# Side-chain swaps in a minibinder against CheD

The target was the probable chemoreceptor glutamine deamidase CheD from Thermococcus kodakarensis.

Target sequence: MEVKVGIGDYAVAKKTGIISTYGLGSCVGITLYDRLNRVGGLLHALLPESARYGGRGNPAKYVDTGLELLIKDMMKLGASPRRLEAKLFGGAHMFTNVSNENLMVGKKNVEVAKRELKKRGIRLVAEDTGGKGGRTIYLDVSTGKVRMRKVSNGKVIEAVF

Starting binder sequence: MSEKEMLKEAMKEFAEFAKKYTDKLAKKFEDPNYEFTDEEKKEIKKELEELAKKLKDDSEEMAKLNSYFGVFQMAFGF

Predicted starting complex, target first:
Amino acid sequence: MEVKVGIGDYAVAKKTGIISTYGLGSCVGITLYDRLNRVGGLLHALLPESARYGGRGNPAKYVDTGLELLIKDMMKLGASPRRLEAKLFGGAHMFTNVSNENLMVGKKNVEVAKRELKKRGIRLVAEDTGGKGGRTIYLDVSTGKVRMRKVSNGKVIEAVF
Amino acid sequence: MSEKEMLKEAMKEFAEFAKKYTDKLAKKFEDPNYEFTDEEKKEIKKELEELAKKLKDDSEEMAKLNSYFGVFQMAFGF
């Protein structure tokens, strides 16, 4: 069974299932996993910080507030915060013909994600971030492994983390 | 035209672009052999770049545009 997570949303599951998300351009996909309890979660965050970027709409849209929601719902399924391990994907810069600091949101998303994970004591155990290619990721809740598809030099490549 | 009005017009153009290509994305999912021509790919990239210029000062809209570009790259390999 597969649950697809859209932009500015998240999902959690226990024991089995696939949680996936498409279209990680400048957005980041953050997976959290508790191996002992087999609780997994995936956040597709659009913007780095709620307060800095307007704070409007669904809190899951932002890395900081979205991560809080993700962790809270994983704990409701029995995850232990001290056992969570994170994997981080996305944060690409897609437009090379436009030079503007606001266009570096992808890099900022990655920076804020790492900061927020560190602040919460959550170990980042794998990442595939930056570059110019879009990504799709699939979290297998039974194992904690993440399969990723990425565009690199005009080709789709796959990797498992 | 005010900056607010120009942004609103650009967001409308983005919505029209997204609607225009939704059917082609659906075709790709239904028929894996369906491909854009090289000329169509160039046109789509140009449209995305023009939208980026018009939306560059709105971080949320730019992030959405970046996501959409990623979907096209994944589907059609450009």
């Amino acid at each position: 069974m597969e649950v697809k997570v859209g932009i500015g949303d998240y999902a959690v599951a226990k024991k089995t299932g696939i949680i996936s998300t498409y279209g990680l351009g400048s957005c980041v996909g953050i997976t959290l996993y508790d191996r002992l309890n087999r609780v997994g979660g995936l956040l597709h965050a659009l913007l780095p910080e709620s307060a800095r970027y307007g704070g409007r709409g669904n809190p899951a849209k932002y890395v900081d507030t979205g991560l809080e929601l993700l962790i809270k719902d994983m704990m409701k399924l029995g995850a232990s915060p001290r056992r969570l391990e994170a994997k981080l994907f996305g944060g690409a810069h897609m437009f090379t013909n436009v030079s503007n600091e606001n266009l570096m949101v992808g890099k900022k998303n990655v920076e804020v994600a790492k900061r927020e994970l560190k602040k919460r004591g959550i170990r980042l155990v794998a990442e595939d971030t930056g570059g110019k290619g879009g990504r799709t990721i699939y979290l297998d809740v039974s194992t904690g492994k993440v399969r990723m598809r990425k565009v690199s030099n005009g080709k789709v490549i796959e990797a498992v983390f | 035209m005010s900056e607010k009005e120009m942004l609103k017009e650009a967001m409308k153009e983005f919505a029209e672009f997204a609607k225009k290509y939704t059917d082609k994305l659906a075709k790709k999912f239904e028929d894996p052999n369906y491909e854009f021509t090289d000329e169509e790919k160039k046109e789509i990239k140009k449209e995305l770049e023009e939208l980026a210029k018009k939306l560059k000062d709105d971080s949320e809209e730019m992030a959405k545009l970046n996501s959409y570009f990623g979907v096209f790259q994944m589907a059609f390999g450009f």

All structures and outcomes here came from comparing computed predictions, and none was measured.

## Step 1: p.Met6Gln

The binder bearing p.Met6Gln was predicted to engage the target about as tightly as the starting sequence, which remained the working design. Neither the greasy methionine nor the polar glutamine held a steady target contact from this spot in helix 1, although the pose shifted.

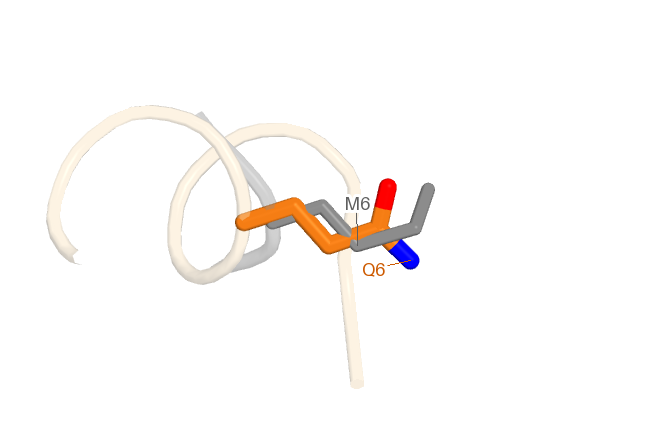
Close-up of p.Met6Gln, with the old side chain gray and the new one orange; target residues, blue in other views, are too distant to appear. Throughout, dashed lines are the polar contacts of just the one model drawn; the text counts only contacts that most of the models share.

## Step 2: p.Lys56Tyr

The swap p.Lys56Tyr seemed to hurt predicted binding and was dropped. In helix 3, the binder's Lys56 had only grazed target Asn100 and Leu103, yet with tyrosine the binder could not be placed confidently. A rigid ring may have suited this edge less well than a flexible, charged chain.

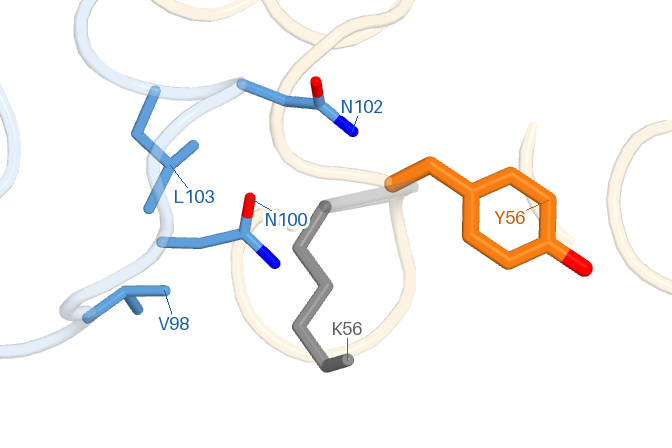
The p.Lys56Tyr variant laid onto the earlier pose, beside target Val98, Asn100, Asn102 and Leu103.

## Step 3: p.Lys56Thr

For p.Lys56Thr, predicted affinity went down, so lysine stayed. Again its light contacts gave way to an uncertain pose. Since small threonine and large tyrosine both lost ground, bulk alone was an unlikely cause, and lysine's charge, reach or greater helix preference may have mattered.

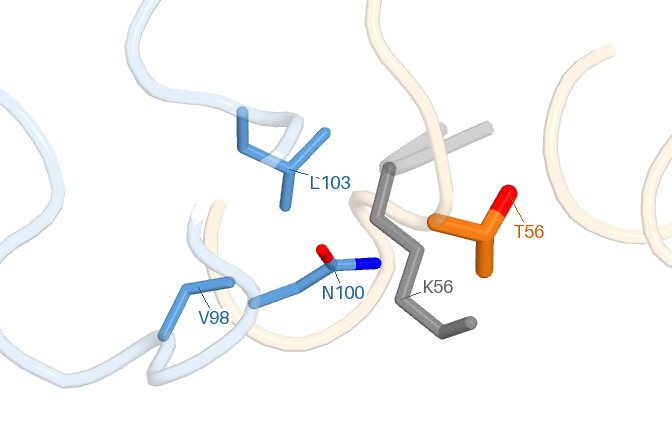
Close-up of p.Lys56Thr with target Val98, Asn100 and Leu103.

## Step 4: p.Ser59Ala and p.Asn66Trp

In terms of predicted binding, p.Ser59Ala with p.Asn66Trp was a large improvement, and this became the working design. Both sites lay in helix 4. Binder Ala59 rested against target Tyr53, as serine had. Binder Asn66 had touched target Ser26, Met94 and Phe95 and hydrogen-bonded to the Met94 backbone. Tryptophan gave up that bond, kept those neighbours and added target His93 and Leu103.

The pose also shifted: binder Met1 gained a backbone hydrogen bond to target Glu2 and contact with target Lys4, while binder Glu3 formed a salt bridge with target Arg149. The broad indole plausibly covered the hydrophobic patch better, and alanine may have steadied the helix, but neither swap was tested alone.

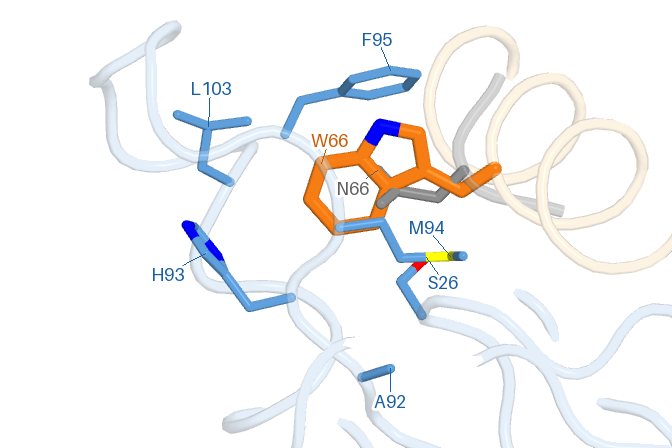
Close-up of p.Asn66Trp with target Ser26, Ala92, His93, Met94, Phe95 and Leu103.

## Step 5: p.Gln73Leu

The computed binding outlook for p.Gln73Leu was strongly negative, and it was discarded. From helix 4, binder Gln73 had hydrogen-bonded to the backbone of target Gly134 and leaned on target Val151. Leucine kept the packing, but its side chain could not make the bond. Neighbouring binder Met74 also lost target Arg135 and Val156, suggesting that the amide helped position this end of the helix.

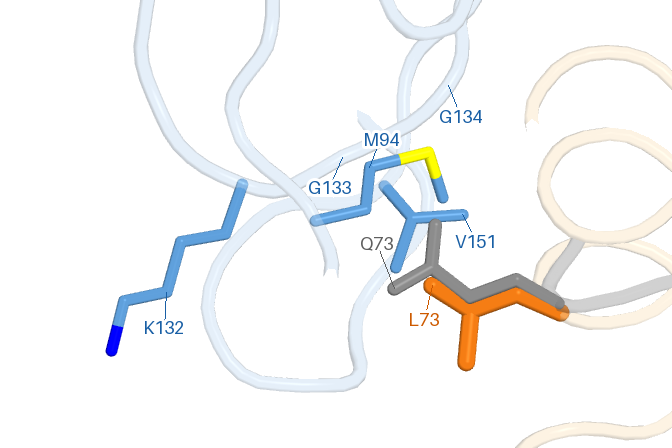
Close-up of p.Gln73Leu with target Met94, Lys132, Gly133, Gly134 and Val151.

## Step 6: p.Glu3Gln and p.Glu49Phe

The binder bearing p.Glu3Gln and p.Glu49Phe was predicted to engage the target far less tightly than the working design, so neither was kept. Neutralizing binder Glu3 in helix 1 removed its salt bridge to target Arg149. In helix 3, binder Glu49 had lain against target Phe95, whereas phenylalanine met target Asn97.

The binder's Met1 also lost target Glu2 and Lys4, and its Met6 lost target Tyr22. The salt bridge may have held the N-terminal end in place, though either swap could have done the damage.

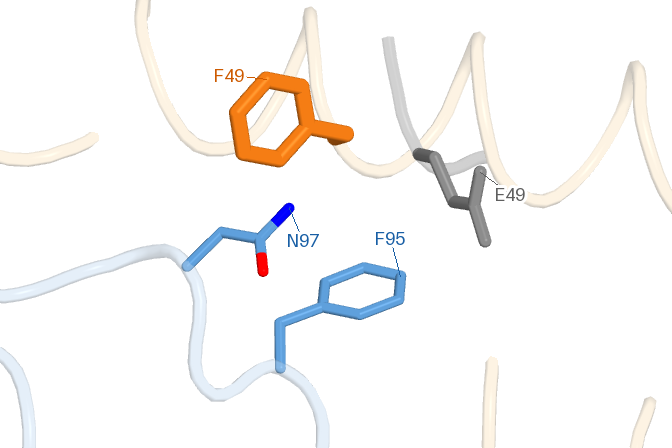
Close-up of p.Glu49Phe with target Phe95 and Asn97.

## Step 7: p.Phe69Tyr and p.Phe78Met

Together, p.Phe69Tyr and p.Phe78Met seemed not to matter for predicted binding, and the working design stood. In helix 4, binder Tyr69 covered target Met94 and Phe95 as phenylalanine had, consistent with the shared ring doing the work. The binder's terminal Phe78 had merely brushed target Gly154, and methionine found no lasting partner.

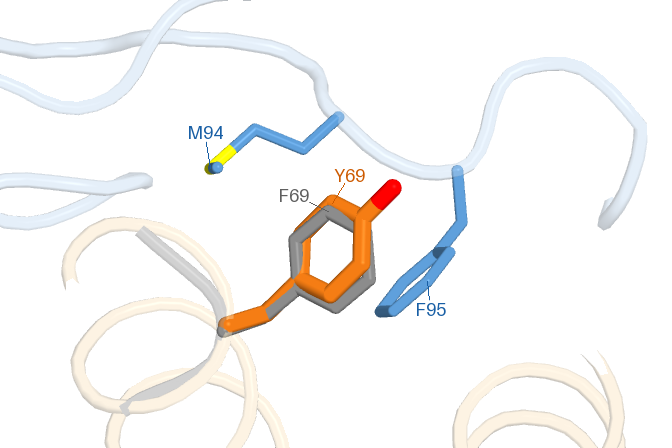
Close-up of p.Phe69Tyr with target Met94 and Phe95.

## Step 8: p.Ala52Arg and p.Lys53Arg

With p.Ala52Arg and p.Lys53Arg, predicted affinity stayed flat, and this helix 3 pair was not adopted. Binder Arg52 retained alanine's contact with target Phe95, perhaps through its aliphatic stem. Binder position 53 lost a faint touch on target Asn97, and binder Lys56 lost a backbone hydrogen bond to target Asn102, with no apparent net cost.

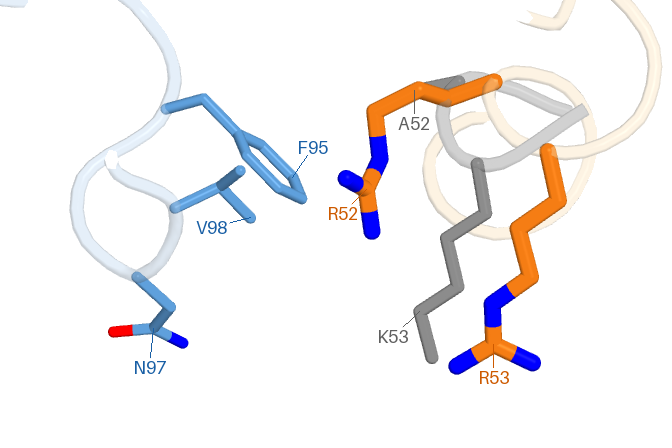
Close-up of p.Ala52Arg and p.Lys53Arg with target Phe95, Asn97 and Val98.

## Step 9: p.Lys53Val and p.Ala63Tyr

In terms of modelled binding, p.Lys53Val with p.Ala63Tyr was a large setback and was rejected. Binder position 53 just traded a glancing contact with target Asn97 for one with Val98. In helix 4, binder Ala63 had sat against target Leu46. Tyrosine added target Ser26, Cys27, Val105 and Gly106, hydrogen-bonding to the backbones of the last two.

However, binder Ala59 lost target Tyr53, and binder Glu60 stopped packing against target Lys61. The larger ring may have wedged the start of the helix away, although valine's poor helix preference could also have contributed.

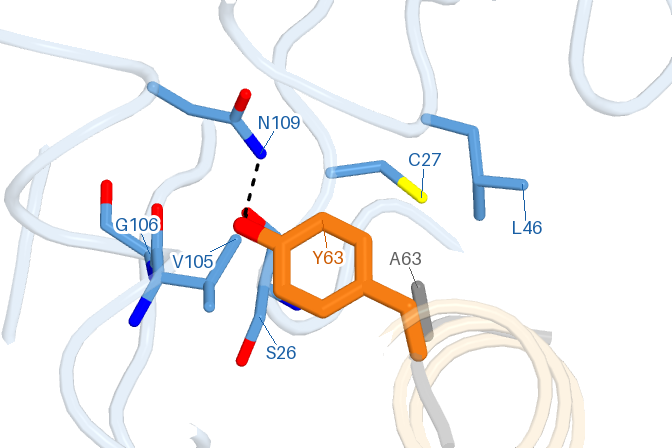
Close-up of p.Ala63Tyr with target Ser26, Cys27, Leu46, Val105, Gly106 and Asn109.

## Step 10: p.Met74Leu

For p.Met74Leu, the predicted binding outlook was far worse, so methionine stayed. From helix 4, binder Met74 had nestled against target Arg135, Arg149, Lys150, Val151 and Val156. Leucine kept these and added target Gly134 and Thr136, while binder Glu49 gained a hydrogen bond to target Asn97.

Meanwhile, binder Met1 lost target Glu2 and Lys4, and binder Glu3 lost its salt bridge to target Arg149. Accommodating a branched side chain in place of flexible methionine may have displaced the binder's N-terminal end.

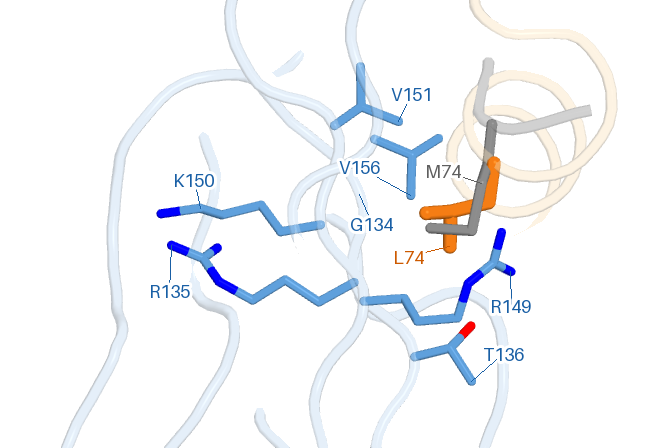
Close-up of p.Met74Leu with target Gly134, Arg135, Thr136, Arg149, Lys150, Val151 and Val156.

## Step 11: p.Lys53Asp and p.Gln73Thr

The binder carrying p.Lys53Asp and p.Gln73Thr was expected to hold the target much less tightly than the working design, and was set aside. Binder Asp53 lacked lysine's slight contact with target Asn97. Binder Thr73 only skimmed target Met94, Gly134 and Val151, without glutamine's hydrogen bond. Threonine, though polar, was probably too short. That echoed step 5, but the charge reversal at 53 could not be excluded.

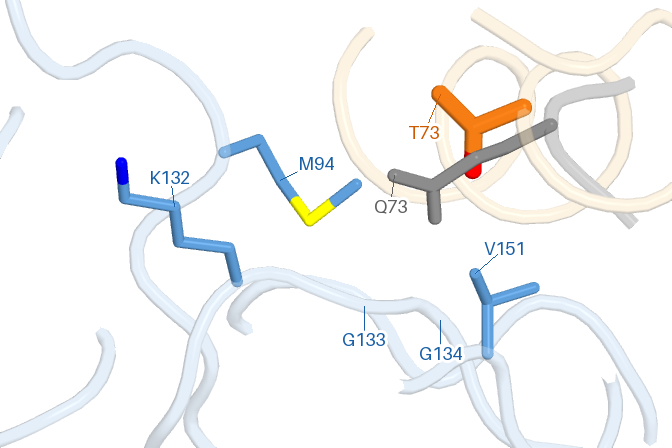
Close-up of p.Gln73Thr with target Met94, Lys132, Gly133, Gly134 and Val151.

## Step 12: p.Lys56Ile and p.Gln73Thr

Combining p.Lys56Ile and p.Gln73Thr seemed to hurt predicted binding badly, and both were dropped. Binder Lys56 had made a backbone hydrogen bond to target Asn102, and binder Gln73 had bonded to target Gly134. No reliable pose emerged, so contacts could not apportion the loss between these already sensitive positions.

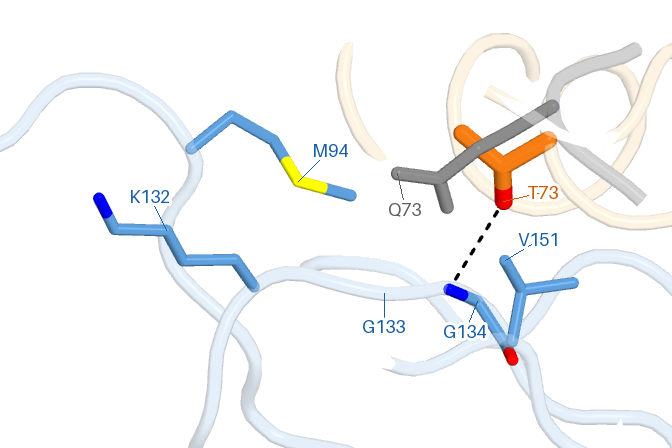
The p.Gln73Thr site beside target Met94, Lys132, Gly133, Gly134 and Val151.

## Step 13: p.Gly70Ser

With p.Gly70Ser, predicted affinity went up, and the swap joined Ala59 and Trp66 in the working design. In helix 4, binder Gly70 had scarcely reached target Met94 and Gly134, whereas serine settled against target Gly23. Elsewhere, binder Glu9 gained a hydrogen bond to target Tyr22. Serine may have filled a small gap while making the helix less flexible.

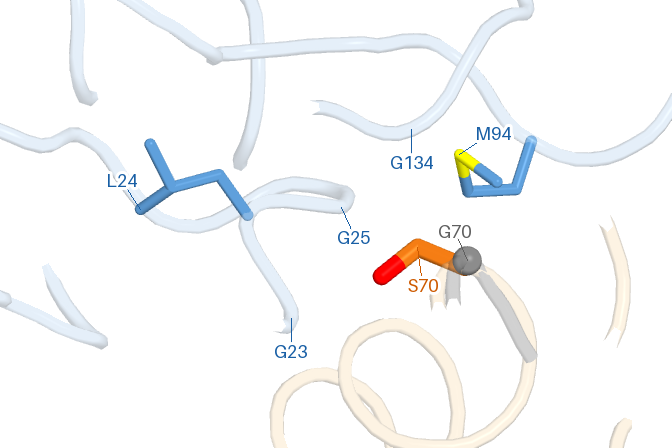
Close-up of p.Gly70Ser with target Gly23, Leu24, Gly25, Met94 and Gly134.

## Step 14: p.Met11Lys and p.Ala59Glu

In terms of computed binding, p.Met11Lys with p.Ala59Glu fell far behind the working design and was rejected. Binder Met11, in helix 1, had no steady target contact, while binder Ala59 had met target Tyr53. The variant had no dependable pose. Glutamate might have been too large or charged there, or lysine might have disturbed the binder's own fold.

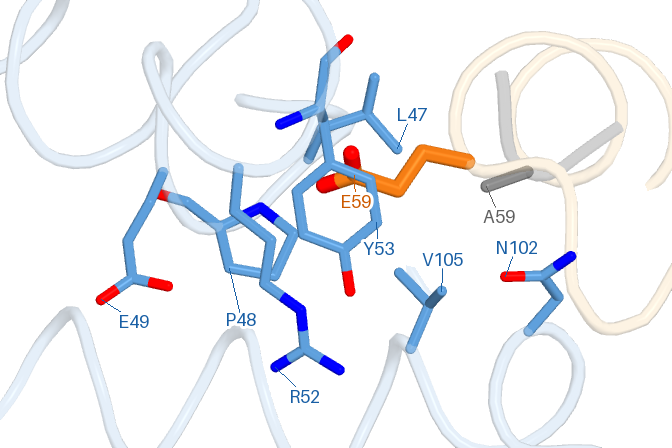
The p.Ala59Glu variant laid onto the earlier pose, near target residues including Leu47, Glu49, Arg52 and Tyr53.

## Step 15: p.Ala59Glu and p.Trp66Asn

The modelled binding outlook for p.Ala59Glu with p.Trp66Asn was sharply negative, leaving the working design unchanged. Binder Ala59 had touched target Tyr53, and binder Trp66 had covered target Ser26, Met94 and Phe95. The new pose was too uncertain to interpret. Losing the indole plausibly mattered, but Glu59 also featured in the previous loss, so this did not isolate tryptophan's contribution.

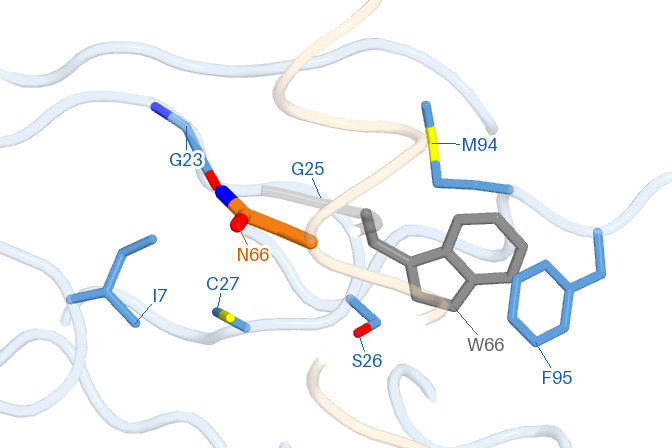
Close-up of p.Trp66Asn with target residues including Ser26, Cys27, Met94 and Phe95.

## Step 16: p.Met1Ile and p.Asp57Tyr

The binder bearing p.Met1Ile and p.Asp57Tyr was predicted to grip far less tightly than the working design, and neither loop swap was kept. Binder Met1 had made a backbone hydrogen bond to target Glu2 and touched target Lys4 and Tyr22, while isoleucine held no steady contact. Binder position 57 went from brushing target Asn100 to brushing Asn102.

Binder Leu48 gained target Phe95 and binder Trp66 gained target Leu103, but the binder's Met6 lost target Thr136, and its Glu9 lost packing with target Lys4 and the bond to target Tyr22. Loosening at the N-terminus was a plausible cause, though the swaps were not separated.

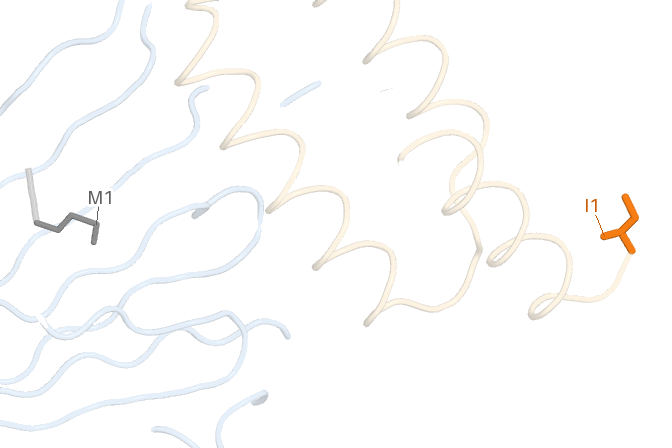
Close-up of p.Met1Ile with the old binder laid onto the new pose and no target residue near enough to draw.

## The resulting design

The best design overall carried p.Ser59Ala, p.Asn66Trp and p.Gly70Ser. It was predicted to bind far better than the start, with a confidently modelled interface.

Final binder sequence: MSEKEMLKEAMKEFAEFAKKYTDKLAKKFEDPNYEFTDEEKKEIKKELEELAKKLKDDAEEMAKLWSYFSVFQMAFGF

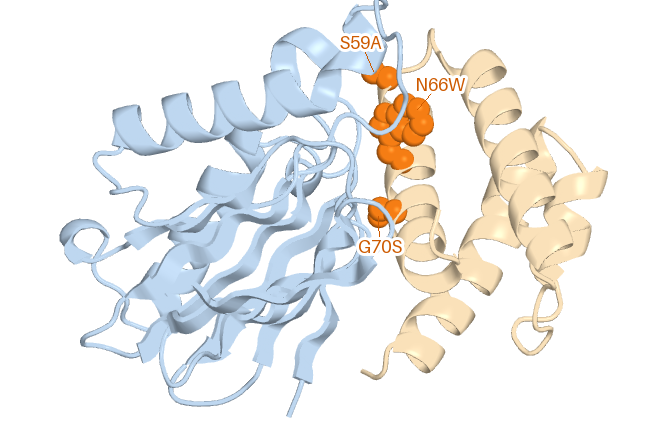
The whole final complex, with the target pale blue, the binder pale orange and side chains that differ from the start as orange spheres.

## What the predictions favored for CheD

Binder helix 4 carried most of the interface. The predictions favored aromatics over target Met94 and Phe95: tryptophan at binder position 66, introduced alongside Ala59, and phenylalanine or tyrosine at 69. Small binder residues suited the close approaches, with Ala59 at target Tyr53, Ala63 at target Leu46 and Ser70 at target Gly23. Binder position 73 appeared to need glutamine's reach to the target Gly134 backbone, and 74 preferred flexible methionine. Binder Glu60 paired with target Lys61 and binder Ser67 bonded to the target Gly23 backbone, though neither was varied.

Outside that helix, the predictions favored keeping binder Lys56 and the N-terminal contacts of Met1, Glu3 and Glu9 with target Glu2, Lys4, Tyr22 and Arg149. They argued against tyrosine or threonine at binder position 56 and leucine at 73 or 74. From paired swaps only, they also cautioned against binder Glu59, Tyr63 and Thr73. Extra local contacts were a poor trade in these models when another part of the interface came loose.